The surface this nanobody covers is a patch of helices and loops on a 4'-phosphopantetheinyl transferase domain-containing protein from Sphingomonadaceae. It includes nonpolar helical side chains, a turn built from small residues, and an arginine-bearing loop near the start of the chain. Every structure and outcome here is computed rather than measured, with effects on binding inferred from models of the complex.

The target sequence: MHAPVWHTGALPRRFAVGDAPFAWVVRLDDPIVETMARQAPLRSSDLADLASRPQAGMRSLRRQLTKVLIALASGAHPDSISIERLPAGALRVTAPEGWHVSVAGHWPHAAIAIARCPLGVDIEPIGALPPPPDALTIGERHQLRHGTAQDALRRWTAKEAHAKAWGVAAQIDPAHIHTCVSGNQLTAMSREGRTLCDLANLGGLLAALARPVWCGRSNT

The starting nanobody: QVQLQESGGGLVQPGGSLRLSCAASGLTFDIRFMSWYRQAPGKERELVATTNSDGGSTQYADSVKGRFTISRDNAKNTVSLQMNSLKPEDTAVYYCNLMGLDSGILLTYWGQGTQVTVSS

Folding the sequences together gives this model.
């Protein structure tokens, strides 16, 4: 399973998505973002979905950039990209088929991650308050008894990404997601399954990307 | 400076054929999508056909599938639209459109349009 490609700012000239997930972190207040967003129209279904959510302006830009990213990765024209929100709150790419997306926001930043298999992404300011202890499992609290606030925030960010990867973020109790560090690997587990969690520090942001452990598995 | 020149429009009988061509010049970046749009009087502009830069994806509006074929000649930076079995409802101004990444920013360029009229 290849590590995610983390990218900030303007997209690379030879943009392509291989076996690894691609995660794009941008500032939504950058004027370049609006120029790119105009290339992918919002449809009436997008507008209806976004009108029901806080910060509709930010979410509109992020939706448009999501369509741009999928178009460039898939080769499908931006006008042909369709995204719906499932009842549990997860996004699903309905055209083109075979693409998965997860988004996160912390104004002015957004993260948009895409892959050929399910995934979840979350971002937090590196200095954000750690989660309360009751959001951690007993085992996590034990592992962290000599840890820092940053260690707890890493577990929290991974739990949020894990919940998004399974499409249950609006419904699951974080205390029912167990994270474990073994060597350089962070995994998360709940009744839905196990994810491999990849973390990155991106200029004052802590980012986490979670994938089911079966994602990107080679048959060789 | 990017310039798009469309050609091949005109008047044709129902059931006839036309071939539109669009030549691009002044390109300083890789094109990601080459497309044809059309706009009939009183209607919004619609995507008719699109192809990506490596030929791996080609898409058509439902109303033209099986009748229209988009093709690209990378050596000449041209895109063509072969339009067969033309119907009166295909009457529109047809526009060539290019999208590409210029310094990591997705930009679009439009031609001036060429009229296609299908009339019995």
């Amino acid at each position: 399973m290849h590590a995610p490609v983390w990218h900030t700012g303007a997209l690379p000239r030879r943009f392509a998505v291989g076996d690894a997930p691609f995660a794009w972190v941008v500032r939504l207040d950058d004027p370049i973002v609006e120029t790119m967003a105009r290339q992918a129209p919002l449809r009436s279904s997008d507008l209806a979905d976004l009108a029901s959510r806080p910060q509709a302006g930010m979410r509109s830009l992020r939706r448009q950039l999501t369509k741009v990213l999928i178009a460039l990765a898939s080769g499908a024209h931006p006008d042909s990209i369709s995204i719906e929100r499932l009842p549990a709150g997860a996004l699903r790419v309905t055209a083109p088929e075979g693409w998965h997306v997860s988004v996160a926001g912390h104004w002015p930043h957004a993260a948009i991650a895409i892959a050929r298999c399910p995934l979840g992404v979350d971002i937090e300011p590196i200095g954000a308050l750690p989660p309360p202890p009751d959001a951690l499992t007993i085992g996590e609290r034990h592992q962290l008894r000599h840890g820092t606030a940053q260690d707890a925030l890493r577990r929290w960010t991974a739990k949020e990404a894990h919940a998004k990867a399974w499409g249950v973020a609006a419904q699951i109790d974080p205390a029912h997601i167990h994270t474990c560090v073994s060597g350089n690997q962070l995994t998360a587990m709940s009744r839905e399954g196990r994810t491999l969690c990849d973390l990155a520090n991106l200029g004052g942001l802590l980012a986490a990307l979670a994938r089911p452990v079966w994602c990107g598995r080679s048959n060789t | 400076q990017v310039q798009l020149q469309e050609s091949g429009g005109g008047l044709v009988q129902p059931g006839g054929s036309l071939r539109l061509s669009c030549a691009a010049s002044g390109l300083t970046f890789d094109i990601r999508f080459m497309s044809w749009y059309r706009q009939a009087p009183g209607k919004e502009r619609e995507l008719v056909a699109t192809t990506n830069s490596d030929g791996g994806s080609t898409q058509y509006a439902d109303s033209v599938k099986g009748r229209f074929t988009i093709s690209r000649d990378n050596a000449k930076n041209t895109v063509s639209l072969q339009m067969n079995s033309l119907k009166p409802e295909d009457t529109a101004v047809y526009y060539c459109n290019l999208m590409g990444l210029d310094s990591g920013i997705l930009l679009t360029y439009w031609g001036q349009g060429t009229q296609v009229t299908v009339s019995s």

Residues are numbered sequentially along each chain, without an antibody numbering scheme. Each step makes substitutions in the reference, meaning the best design so far, which is initially the starting nanobody.

The binder with F to E at position 33 is predicted to be a far weaker hit than the reference. The binder's F33, in CDR1, rests against the target's A71, G75, A76, H77 and P78. With glutamate, no reliable docked arrangement emerges. This largely nonpolar turn probably suits a flat ring much better than a charge that must shed water to fit.

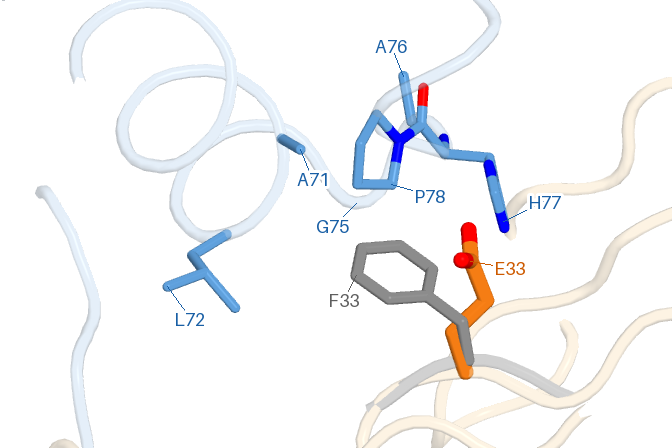
F to E at position 33, overlaid on the reference pose near target A71 and G75 to P78, with the old side chain gray, the new one orange and the target blue. Only one of the repeated predictions is pictured each time, with dashes for its possible hydrogen bonds; a bond that most other predictions lack is treated as absent in the text.

A quick pass on G to E at position 104 with T to Y at position 108: the modelled pair seems to hurt binding badly. In the reference's CDR3, G104 makes a backbone-to-backbone hydrogen bond with target L11, and T108 leans on target Q39. The variant cannot be placed with confidence. Glycine may allow a bend that glutamate resists, or tyrosine may be too bulky.

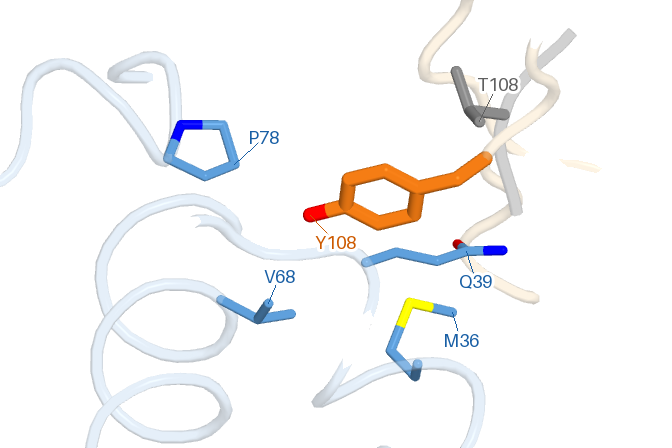
T to Y at position 108, with target M36, Q39, V68 and P78.

What R to H at position 32 plus L to Y at position 107 does to predicted binding is essentially nothing. Histidine keeps the arginine's contact with target L72. Tyrosine settles against target T35, which the CDR3 leucine only grazed, and binder I105 reaches T35 too. The added contact brings no net gain, so the reference stays.

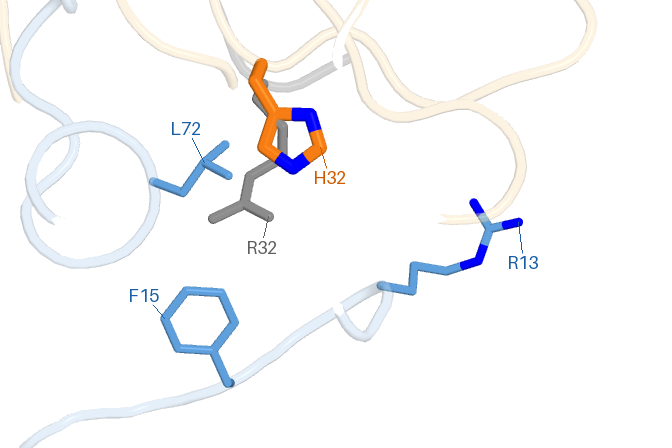
R to H at position 32, with target R13, F15 and L72.

Let's talk about D to T at position 30 with S to V at position 103. The pair is expected to hurt binding. In CDR1, the salt bridge from D30 to target R13 becomes a hydrogen bond. Position 103 only brushes target A10 either way, while binder L101 gains contact with R13. Losing the charge pair is a plausible cause, though the valine could contribute.

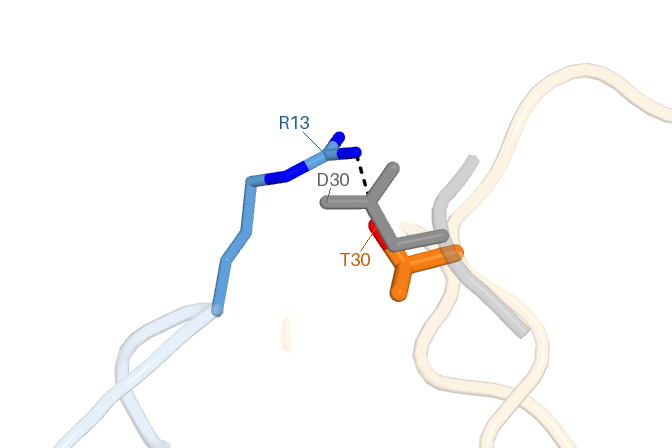
D to T at position 30, with target R13.

With F to Q at position 33, the binder is a much weaker predicted hit. The ring's contacts with the target turn again give way to an uncertain placement. Glutamine is neutral, so charge alone cannot explain the glutamate result. Both substitutions remove a broad nonpolar face, which is the likelier problem.

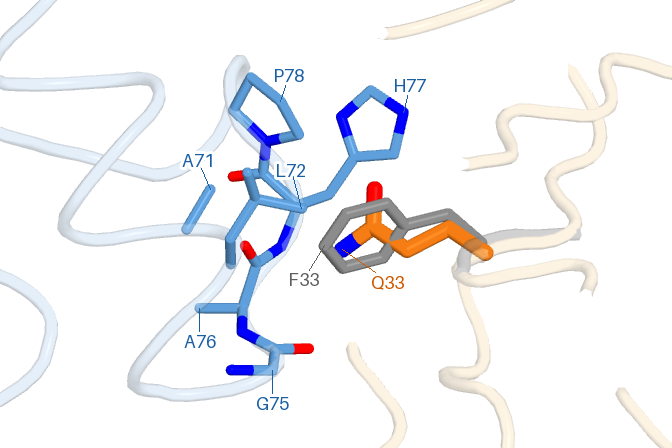
F to Q at position 33, overlaid on the reference pose beside target A71, L72 and G75 to P78.

Next, S to R at position 57 seems to help binding in the model. This CDR2 serine hardly reaches target G75 and A76, whereas arginine lies against A76. No salt bridge appears, so the benefit probably comes from a longer side chain covering more of the turn. This variant becomes the reference.

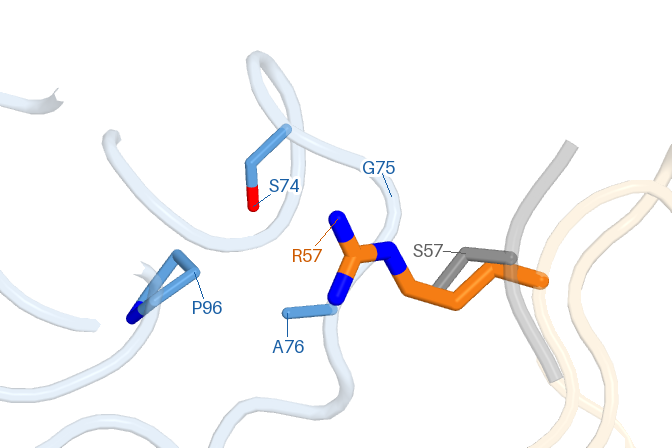
S to R at position 57, with target S74, G75, A76 and P96.

The computed effect of R to P at position 32 with L to V at position 107 is to improve binding. Proline keeps the contact with target L72 but gives up the arginine's hydrogen bond to the target's R13 backbone. Valine, like leucine, only skims target T35 and Q39.

Elsewhere, binder N52 regains contact with target G75, binder T108 trades packing for a hydrogen bond to Q39, and binder S35 loses its hydrogen bond to target H77. Proline may steady CDR1, but neither substitution can be credited alone. Both carry forward.

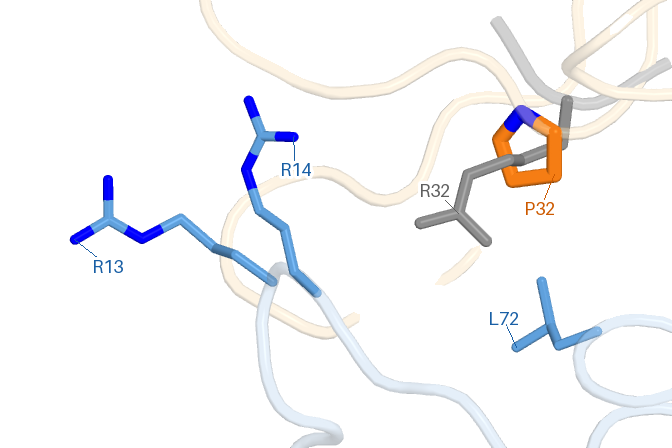
R to P at position 32, with target R13, R14 and L72.

Let's turn to F to V at position 33 with G to F at position 104. Together they are predicted to hurt binding severely, and no dependable complex is found. Valine is nonpolar but probably too short to span the target turn as F33 does. Phenylalanine at 104 could also disturb the backbone pairing with target L11, so the cause is unresolved.

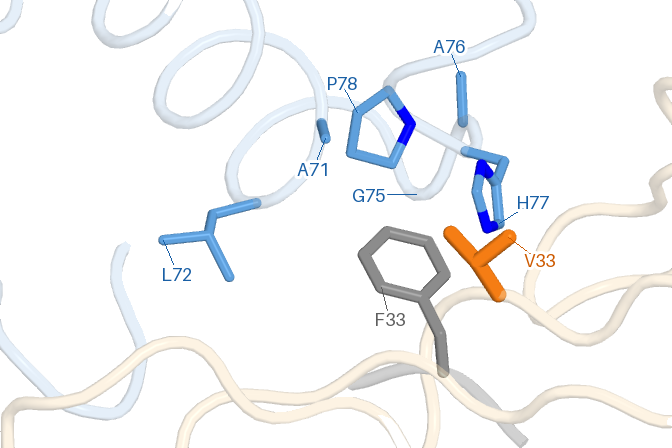
F to V at position 33, with target A71, L72 and G75 to P78.

The binder with S to R at position 53 is a comparable predicted hit to the reference. This CDR2 serine has no consistent partner. Arginine hydrogen-bonds to the backbone of target R13, but also brings its positive charge near target R14. The two effects may cancel, and the serine stays.

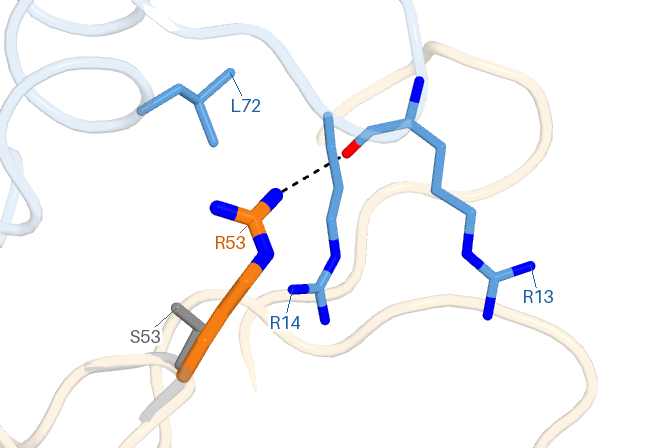
S to R at position 53, with target R13, R14 and L72.

A look at T to S at position 108: it seems to help predicted binding. Threonine already hydrogen-bonds to target Q39. Serine keeps that bond and adds one involving the backbone, perhaps because dropping a methyl group lets the loop sit more snugly. The serine joins the reference.

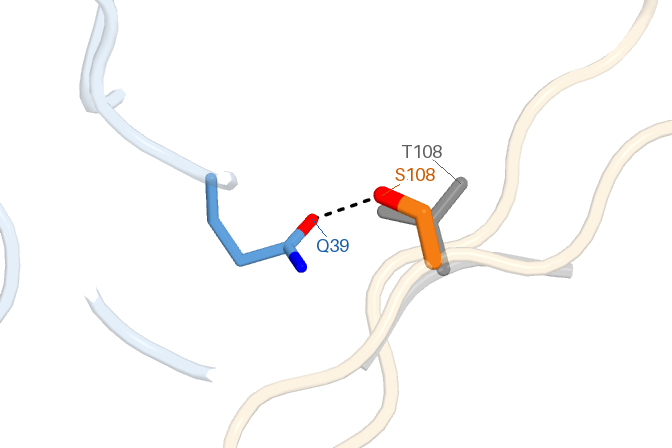
T to S at position 108, with target Q39.

What M to H at position 99 plus L to Y at position 101 does to modelled binding is reduce it sharply. In the reference's CDR3, M99 nestles against target Q39 and P78, and L101 against target R13. The variant finds no convincing position on the target. Rigid, partly polar rings may fit poorly where flexible nonpolar chains sat, though either substitution could be responsible.

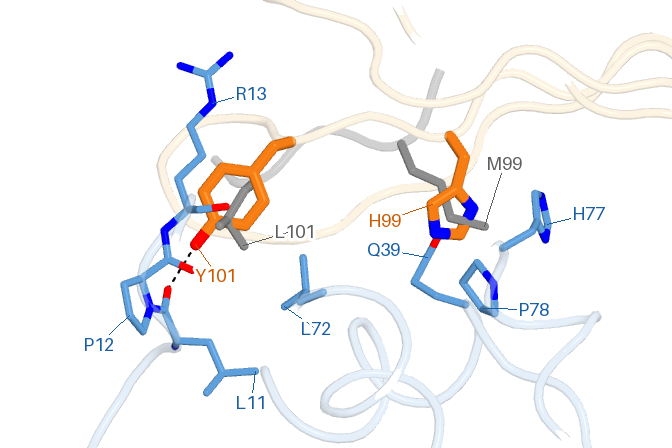
M to H at position 99 and L to Y at position 101, with target L11, P12, R13, Q39, L72, H77 and P78.

Consider F to A at position 33 with R to S at position 57. The pair is expected to hurt binding greatly, and the docking becomes unreliable. Both substitutions shrink side chains that cover target G75 and A76. Earlier designs dock with serine at 57, so the missing ring is the stronger suspect.

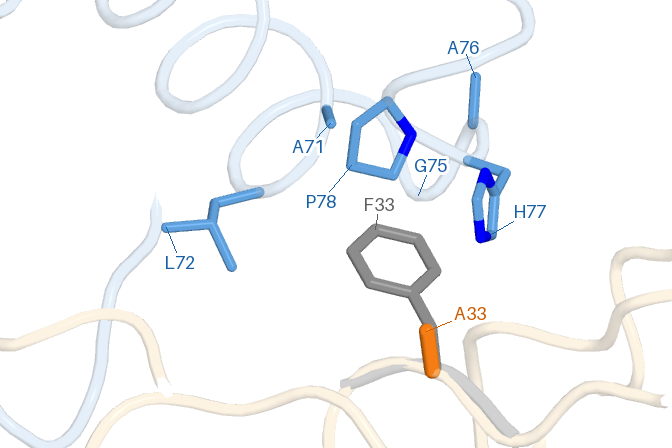
F to A at position 33, overlaid on the reference pose beside target A71, L72 and G75 to P78.

The binder with S to R at position 53, now with S108 in place, is again a comparable predicted hit. Where serine makes no lasting contact, arginine bonds to the target's R13 backbone and this time also presses against R14. Binder D30 gains packing on R13. Repulsion from R14 may still offset these additions, and the substitution is not kept.

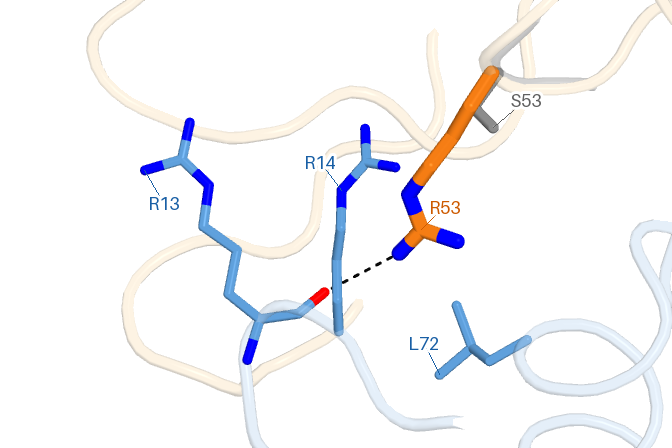
S to R at position 53, with target R13, R14 and L72.

On to T to N at position 50 with L to F at position 101: the computed pair seems to hurt binding a great deal. Asparagine in CDR2 keeps the threonine's contact with target H77. Phenylalanine touches target L11 and L72 as well as R13, and the binder's framework Y37 regains a hydrogen bond to target D79. The contacts don't explain the loss, a reminder that touching more residues need not mean a better fit.

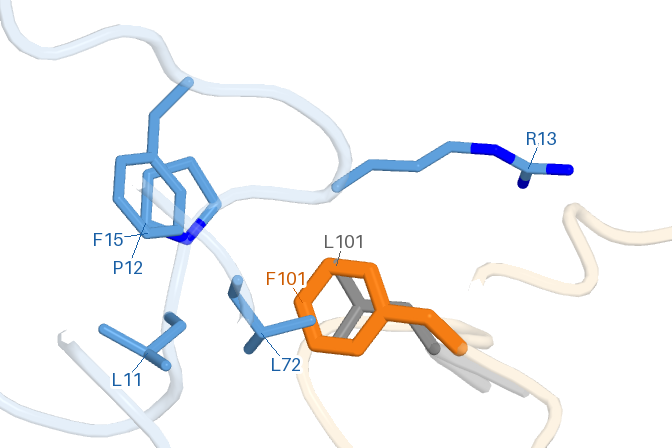
L to F at position 101, with target L11, P12, R13, F15 and L72.

The predicted effect of S to R at position 103 is essentially nothing. Serine grazes target A10, and arginine merely adds a glancing contact with target R13. This CDR3 position seems to lie at the rim of the interface, and the reference is unchanged.

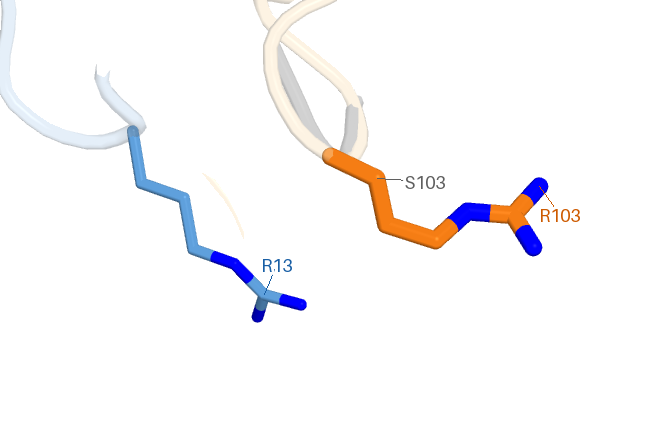
S to R at position 103, with target R13.

The best design overall carries R to P at position 32, S to R at position 57, L to V at position 107 and T to S at position 108. It is predicted to bind far better than the start, with a confidently modelled interface.

Its sequence: QVQLQESGGGLVQPGGSLRLSCAASGLTFDIPFMSWYRQAPGKERELVATTNSDGGRTQYADSVKGRFTISRDNAKNTVSLQMNSLKPEDTAVYYCNLMGLDSGILVSYWGQGTQVTVSS

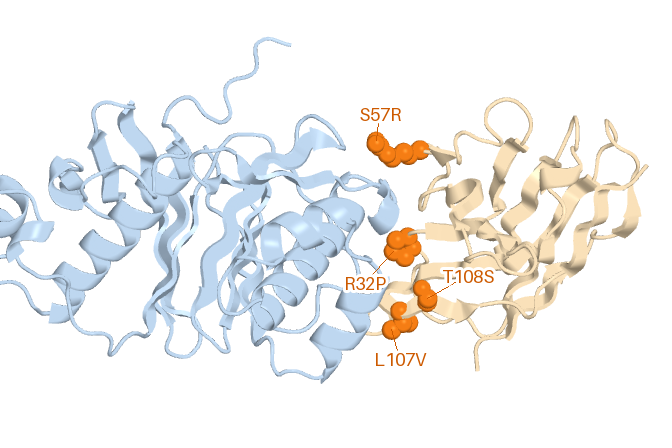
The whole final complex, with the target pale blue, the binder pale orange and side chains that differ from the start as orange spheres.

The predictions favor a binder that covers the target's A71 and G75 to P78 with a broad nonpolar ring, supplied here by F33. Binder L47, T50, N52 and the long R57 also line that turn, while Q59 hydrogen-bonds to target S80. In CDR3, they favor a small hydrogen-bonding residue at 108 facing target Q39. The best model also uses nonpolar M99, I105 and L106 against the target helices, L101 against R13, and G104 pairing with the L11 backbone.

The clearest thing to avoid is a polar replacement for F33. Smaller residues at 33, side chains at 104, rings at 99, 101 or 108, asparagine at 50 and loss of the acid at 30 also warrant caution, though each fares poorly only as part of a pair. Arginine at 53 or 103, beside the target's own arginines, brings no predicted gain.